An arginine on a loop stood out at this site, where the starting antibody Fv met it with residues from both chains. The target was the phage transcriptional regulator AlpA, from the Terrabacteria group. No assay was run: every structure and binding outcome here came from a structure prediction model.

Target sequence: MTAAQVPSSGQLLYTINDVTALTRISRSTIYEHIAAGRLKVVRIGRAVRITRGELERWISDLEERGGDDIA

Starting design: VH: EVQLVESGGGLVQPGGSLRLSCAASEFTFSDYDMSWVRQAPGKGLEWVSVIIDKGSTYYADSVKGRFTISRDNSKNTLYLQMNSLRAEDTGVYYCARENIYGLDYWGQGTLVTVSS VL: DIQMTQSPSSLSASVGDRVTITCQASQDISYGINWYQQKPGKAPKLLIFDLDILLTGVPSRFSASGSGTDFTFTISSLQPEDIATYYCHQDYDNIMTFGQGTRLEIK

Predicted structure:
């Protein structure tokens, strides 16, 4: 994965809505990936966040697996 | 499949105490927030308390200062210590697993009756 | 605490009818609303979370929508097995709250 796949902002934690906006992948699909263990979340208190590193890993995984996970 | 089994309910006088337990299995207990939810006879659901996976606790105003939620991750068990019980605490007490999907698994409940 | 005002408190409908239940939050709760089904003598069952996402295995006749403080739960074509009490629930705040419930009957 290259730095160009994640915005150059200093943002370290992303909401699910942030990920939808950045990737144009629907909330429903993101929740499916979370349920399947393909996208990890952290919780800070009860707030749900995706770390920058996990987002980068997940995007890289989607690129490598492109089309393979279409159901 | 996730299983949650509550125990420890019973009949108690006002001012008394009870300790409820919830035995969890078929998931990594330490990774999840856990809640207690109660339901008075013929009434709706009332959330009571949550303990998050890192140990912070929150309580409904109606029980704050009287009830204590705790967990023992080595025994996969959630607890609710109920002190200074009142008639309005009567109801079925459910333990429920919380994650980003709301309260996705519930036990069958244990009945607490507070009666003089 | 965030109050959830659910209406109606009870409702009768025929098989095949469209059923609508509403829930109003006392403040903006964003997407932090869930819907539960409870059949007599049973524990509640989660149907819909994060505003409008159906839990896997929930029939497509169930849906939910809304924004801000005003939320709607819909059964598009009522089936006999849908007889239950339905609850909205906010988990936006650390102190969670349920609506009062709506008891649904088949007439």
């Amino acid at each position: 994965m290259t730095a160009a796949q994640v915005p150059s902002s200093g943002q370290l934690l992303y909401t699910i809505n942030d990920v939808t906006a950045l990737t144009r992948i629907s909330r429903s699909t993101i929740y499916e990936h979370i349920a399947a263990g393909r996208l990890k979340v952290v919780r800070i208190g009860r707030a749900v966040r995706i770390t920058r590193g996990e987002l980068e890993r997940w995007i890289s995984d989607l690129e490598e697996r492109g089309g393979d996970d279409i159901a | 499949e996730v299983q949650l089994v509550e125990s420890g309910g019973g009949l108690v006088q006002p001012g008394g105490s009870l300790r409820l337990s919830c035995a969890a299995s078929e998931f990594t207990f330490s990774d999840y927030d856990m809640s207690w939810v109660r339901q008075a006879p013929g009434k709706g659901l009332e959330w009571v308390s949550v303990i998050i996976d890192k140990g912070s606790t929150y309580y409904a105003d109606s029980v704050k200062g009287r009830f204590t939620i705790s967990r023992d991750n080595s025994k996969n068990t959630l607890y609710l210590q109920m002190n200074s019980l009142r008639a309005e605490d009567t109801g079925v007490y459910y333990c429920a697993r919380e994650n980003i999907y709301g309260l996705d698994y519930w036990g069958q409940g244990t009945l607490v009756t507070v009666s003089s | 605490d965030i109050q959830m005002t659910q209406s109606p408190s009870s409702l009768s409908a025929s098989v095949g009818d469209r059923v609508t239940i509403t829930c109003q939050a006392s403040q903006d709760i964003s997407y932090g609303i869930n819907w539960y089904q409870q059949k007599p003598g049973k524990a509640p069952k989660l149907l819909i979370f994060d505003l409008d996402i159906l839990l896997t295995g929930v029939p497509s006749r169930f849906s939910a929508s809304g924004s801000g403080t005003d939320f709607t739960f819909t059964i598009s074509s009522l089936q006999p097995e849908d007889i239950a009490t339905y609850y909205c629930h906010q988990d936006y705040d650390n102190i969670m709250t349920f609506g009062q419930g709506t008891r649904l009957e088949i007439k």

Numbering is sequential along each chain; H: and L: mark heavy and light chain residues, and unprefixed residues are the target's. The loop arginine was R46, beside G45. Strands nearby carried R43 and V48, and a helical face presented R27, S28, Y31 and I34. Each variant was built on, and compared with, the best design so far, the incumbent.

The first variant was H:D33Y + L:D93S. H:D33, in CDR-H1, had a salt bridge with R43, and L:D93, in CDR-L3, a backbone hydrogen bond to R46. The predicted effect was positive, and both replacements were kept. The tyrosine lay against R43 and G45 and hydrogen-bonded to the G45 backbone, while the serine preserved the bond to R46. H:E98 took over pairing with R43, so the ring may have added packing without leaving that charge unmet.

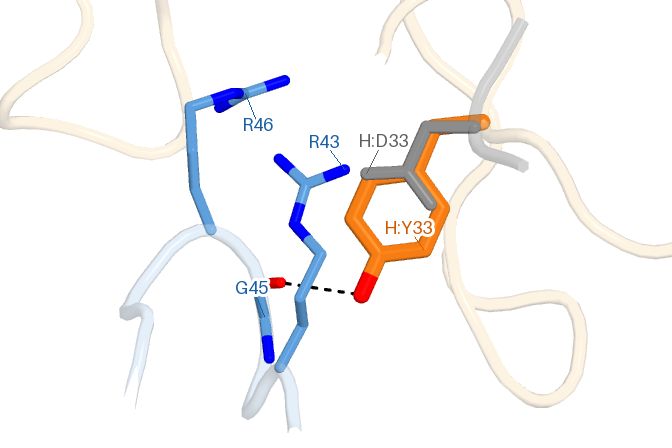
H:D33Y is shown with R43, G45 and R46, the old side chain gray, the new one orange and the target's residues blue. Each close-up shows one of several predicted models, with close polar atoms joined by dashes; the text follows the consensus of the predictions, so the two can differ.

H:I52Y replaced a CDR-H2 isoleucine resting on G45. It was expected to help and joined the incumbent. The tyrosine still covered G45 and added a hydrogen bond to R46, although L:N94 lost its own. A ring probably suits the exposed backbone at a glycine, with a hydroxyl to reach the neighbouring arginine.

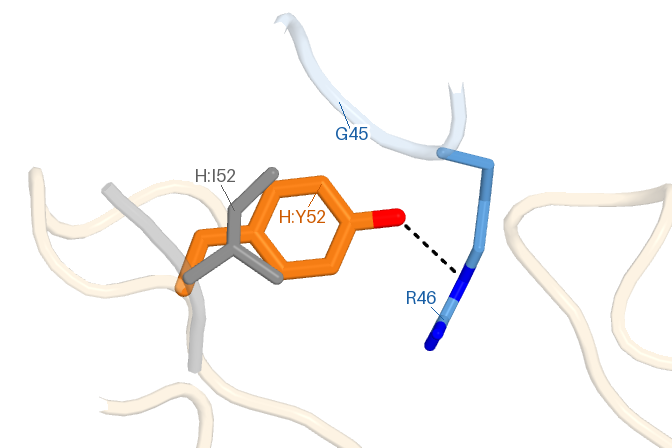
H:I52Y is shown with G45 and R46.

In CDR-H3, H:Y101D removed a ring that leaned on Y31. The predicted effect was neutral, so the incumbent stood. The aspartate hydrogen-bonded to Y31 and H:I100 reached I34, perhaps offsetting the lost packing.

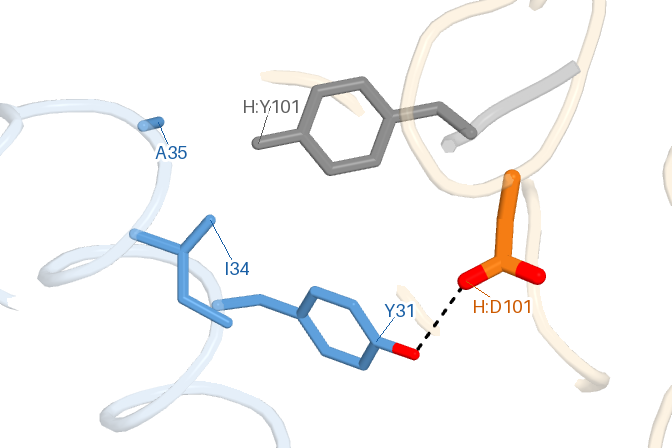
H:Y101D is shown with Y31, I34 and A35.

H:Y33Q + L:S93D changed the tyrosine over R43 and G45 and a serine that by now only grazed R46. This pair was expected to hurt badly and was dropped. The glutamine hydrogen-bonded to R43 but left G45, and the aspartate remained peripheral. Losing the ring was the likelier cause, though the replacements were not separated.

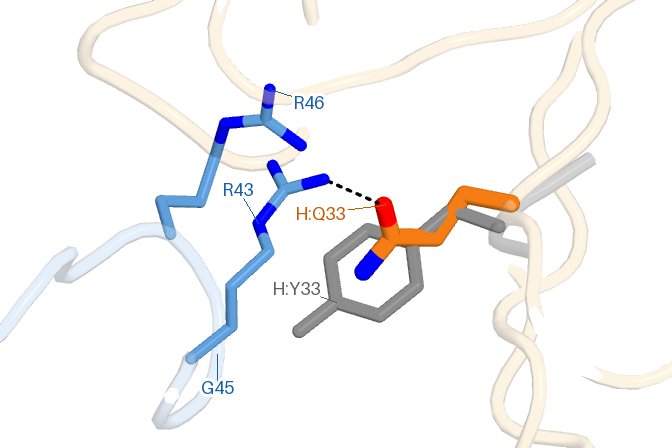
H:Y33Q is shown with R43, G45 and R46.

Next came H:I100F + L:D50L. H:I100 sat among Y31, V41, R43 and V48; L:D50, in CDR-L2, held R27 by a salt bridge and backbone hydrogen bond, and both packed and hydrogen-bonded with Y31. The predicted effect was strongly negative. The phenylalanine found broad contact, reaching I34 while leaving V48, but the leucine merely brushed I16 and R27. Stripping out the aspartate's polar network plausibly explained the rejection, though the larger ring may have contributed.

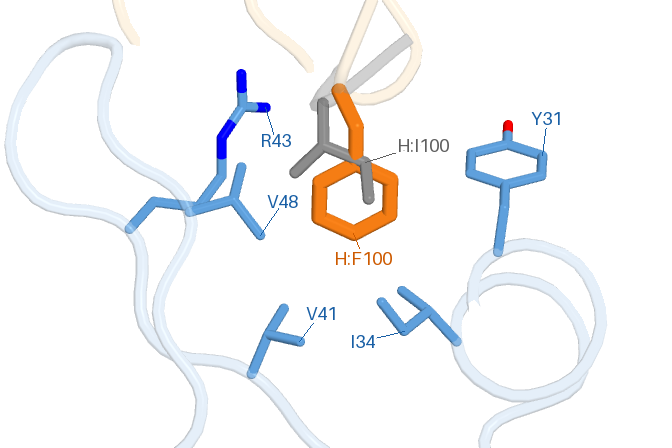
H:I100F is shown with Y31, I34, V41, R43 and V48.

H:I100T + L:Y92N altered the same isoleucine and a CDR-L3 tyrosine at the fringe of R46. Together they were expected to hurt, and neither was retained. The threonine kept R43 and V48 but lost Y31 and V41, while the asparagine made no lasting contact. A small polar side chain may have underfilled this largely hydrophobic patch.

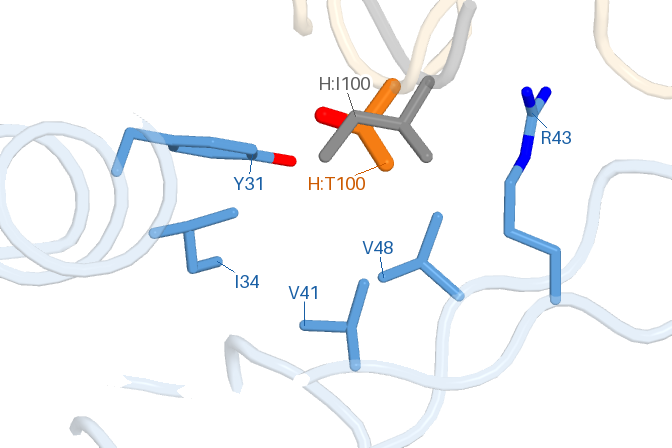
H:I100T is shown with Y31, I34, V41, R43 and V48.

L:D91P replaced a CDR-L3 aspartate in marginal contact with R46. The incumbent stayed, since the predicted effect was negative. The proline made a backbone hydrogen bond to R46, but H:Y52 lost its bond there and L:Y31 left N17 and R27. Proline may have reshaped the loop, and it also removed a negative charge near the arginine.

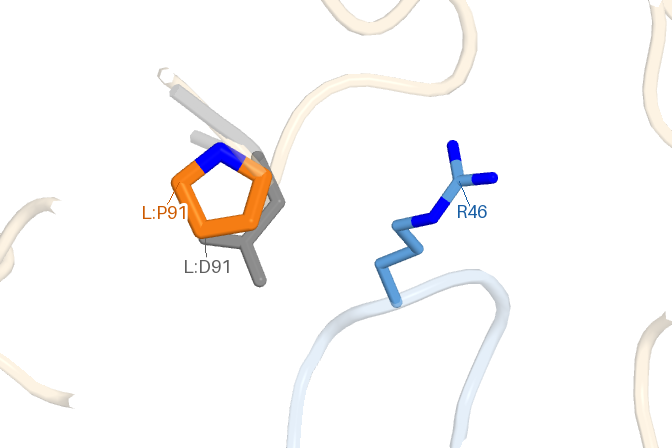
L:D91P is shown with R46.

H:Y33S changed only the tyrosine covering R43 and G45. It was expected to hurt and was set aside. The serine had no stable hold on the target, and neighbouring CDR-H3 contacts shifted. This isolated the tyrosine's value, which probably lay in spanning both residues while bonding to the backbone.

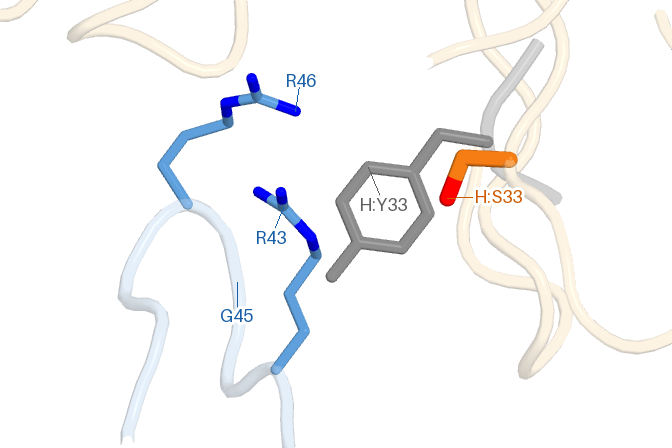
H:Y33S is shown with R43, G45 and R46.

H:Y33G + L:Y31M paired that position with the CDR-L1 tyrosine lying on N17 and R27. A large negative effect was predicted, leaving the incumbent in place. The glycine made no steady contact, the methionine kept only R27, and H:Y52 lost its bond to R46. The result fitted a need for the ring at H:33, although the methionine's share was unknown.

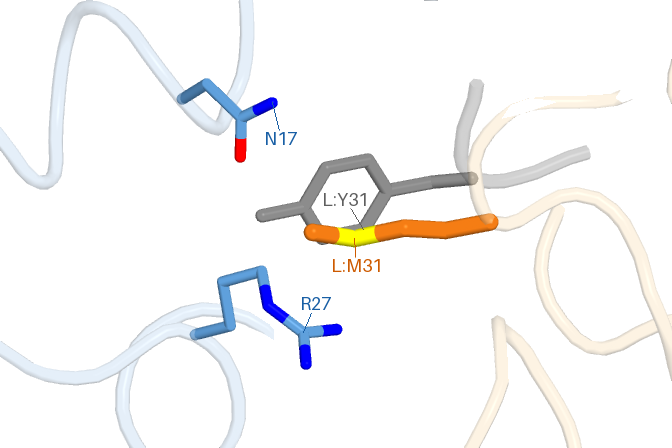
L:Y31M is shown with N17 and R27.

In L:F49L + L:N94F, the old framework phenylalanine touched Y31 and the CDR-L3 asparagine skimmed R46. The pair was expected to make little difference and was not adopted. The leucine still met Y31, and the new phenylalanine settled on G45 and R46. However, H:Y33 lost G45 and H:Y52 its bond to R46, suggesting that the ring traded one set of contacts for another.

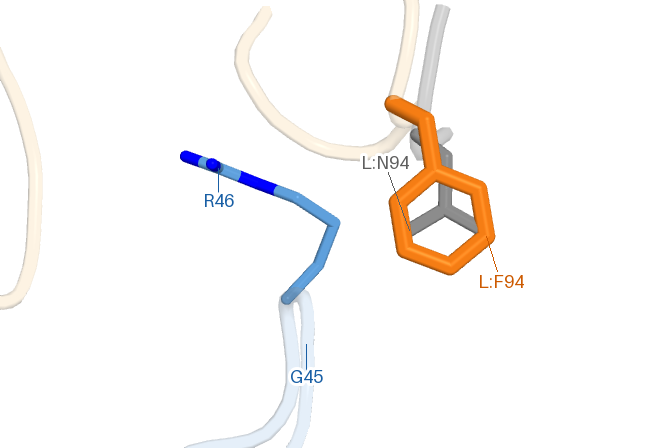
L:N94F is shown with G45 and R46.

L:F49I + L:D52M again replaced the phenylalanine on Y31, along with a CDR-L2 aspartate salt-bridged to R27. These were expected to hurt greatly and were discarded. The isoleucine lost steady contact, the methionine scarcely reached S28, and L:D50 lost its backbone bond to R27. Loosening the hold on Y31 and R27 together was a plausible cause.

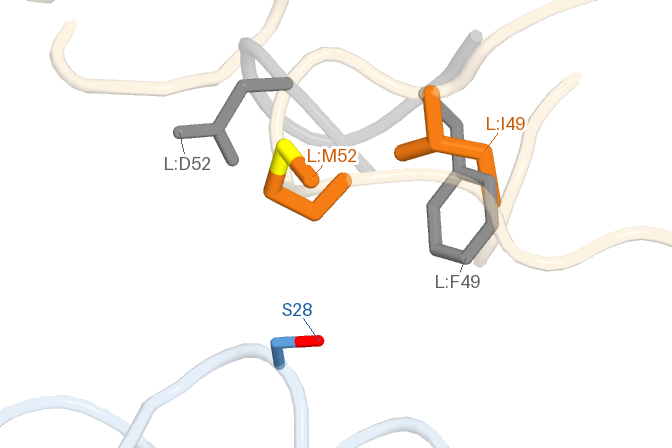
L:D52M and L:F49I are shown with S28, the old binder laid onto the new pose.

L:Y31R + L:N94D exchanged the tyrosine on N17 and R27 and the asparagine at the edge of R46. Little change was predicted, and the incumbent remained. The arginine packed on R27 despite their like charges, L:D52 lost its salt bridge, and the new aspartate hardly touched R46. Gains elsewhere, including a hydrogen bond from H:Y101 to the A35 backbone, may have compensated, but the contacts did not clearly explain this tolerance.

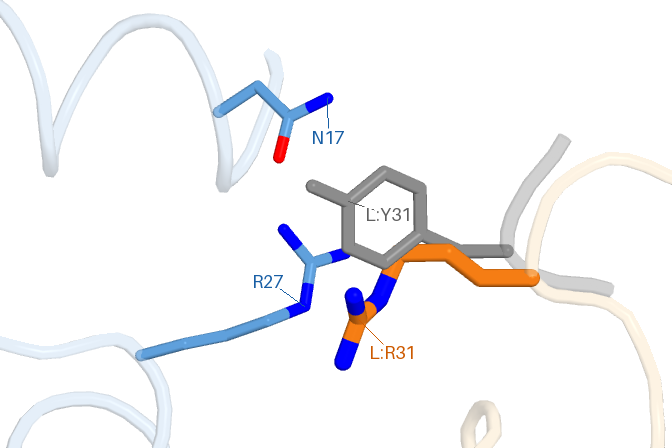
L:Y31R is shown with N17 and R27.

H:E98D + H:N99S shortened two CDR-H3 residues: a glutamate salt-bridged to R43 and R46, and an asparagine just touching R43. With a positive predicted effect, this variant became the incumbent. The aspartate kept both bridges and added a backbone hydrogen bond to R43, the serine stayed marginal, and L:D91 gained a salt bridge with R46. The shorter side chains may have let the arginines settle more closely, though neither replacement was tested alone.

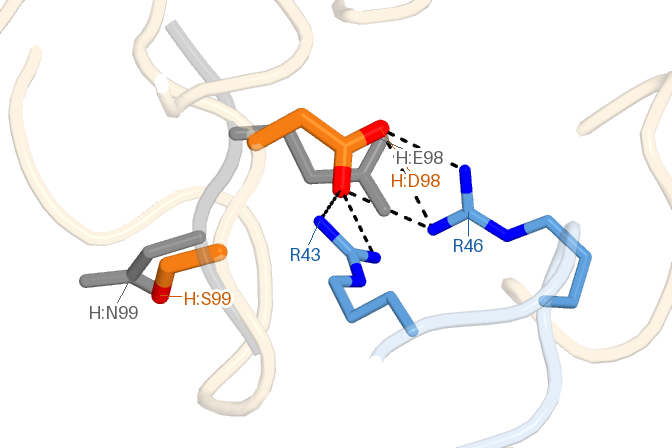
H:E98D and H:N99S are shown with R43 and R46.

L:I29V + L:M96Q involved a CDR-L1 isoleucine without regular target contact and a CDR-L3 methionine lying against R46. They were expected neither to help nor to hurt, and were not taken forward. The valine stayed clear, the glutamine only grazed R46, and H:Y52 lost its hydrogen bond. The salt bridges to R46 may have been enough to absorb those losses.

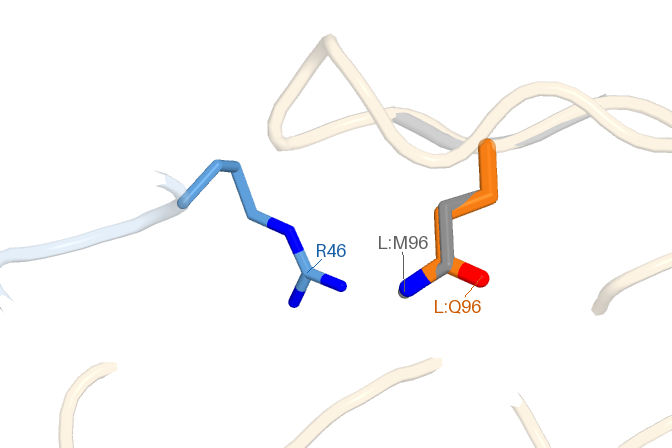
L:M96Q is shown with R46.

H:S99W + L:I53Y enlarged the serine bordering R43 and the CDR-L2 isoleucine lying across R27, S28 and Y31. The predicted effect was sharply negative, so the incumbent held. The tryptophan packed on V41 and R43, and the tyrosine hydrogen-bonded to S28 but left R27, while L:D50 stopped packing on Y31. Either ring may have disturbed a close fit despite adding contacts.

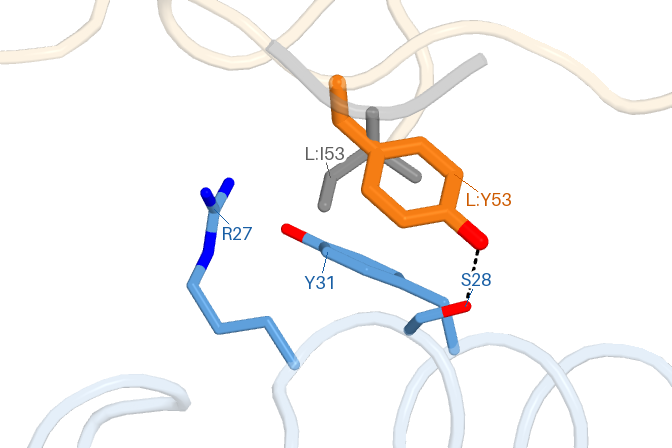
L:I53Y is shown with R27, S28 and Y31.

The best design overall carried H:D33Y + H:I52Y + H:E98D + H:N99S + L:D93S. It was predicted to be far better than the start, and its interface was modelled with confidence.

Final design: VH: EVQLVESGGGLVQPGGSLRLSCAASEFTFSDYYMSWVRQAPGKGLEWVSVIYDKGSTYYADSVKGRFTISRDNSKNTLYLQMNSLRAEDTGVYYCARDSIYGLDYWGQGTLVTVSS VL: DIQMTQSPSSLSASVGDRVTITCQASQDISYGINWYQQKPGKAPKLLIFDLDILLTGVPSRFSASGSGTDFTFTISSLQPEDIATYYCHQDYSNIMTFGQGTRLEIK

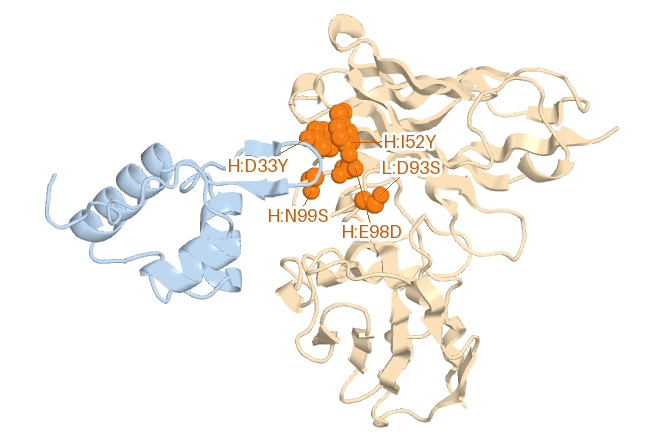
The final complex is shown with the target pale blue, the binder pale orange and side chains that differ from the start as orange spheres.

The predictions favored tyrosines over the R43, G45 and R46 surface, where both H:Y33 and H:Y52 had support from single replacements. They favored acidic partners for the arginines: H:D98 between R43 and R46, L:D91 beside R46, and L:D50 and L:D52 at R27. Around Y31, they favored medium-sized hydrophobic side chains at H:100 and L:53, although these positions and the aspartates at R27 were changed only in pairs. H:101, L:94 and L:96 appeared more permissive. The changes to avoid were losing the ring at H:33, proline at L:91, and the combinations that put hydrophobic residues in place of the CDR-L2 aspartates or bulky rings at H:99 and L:53.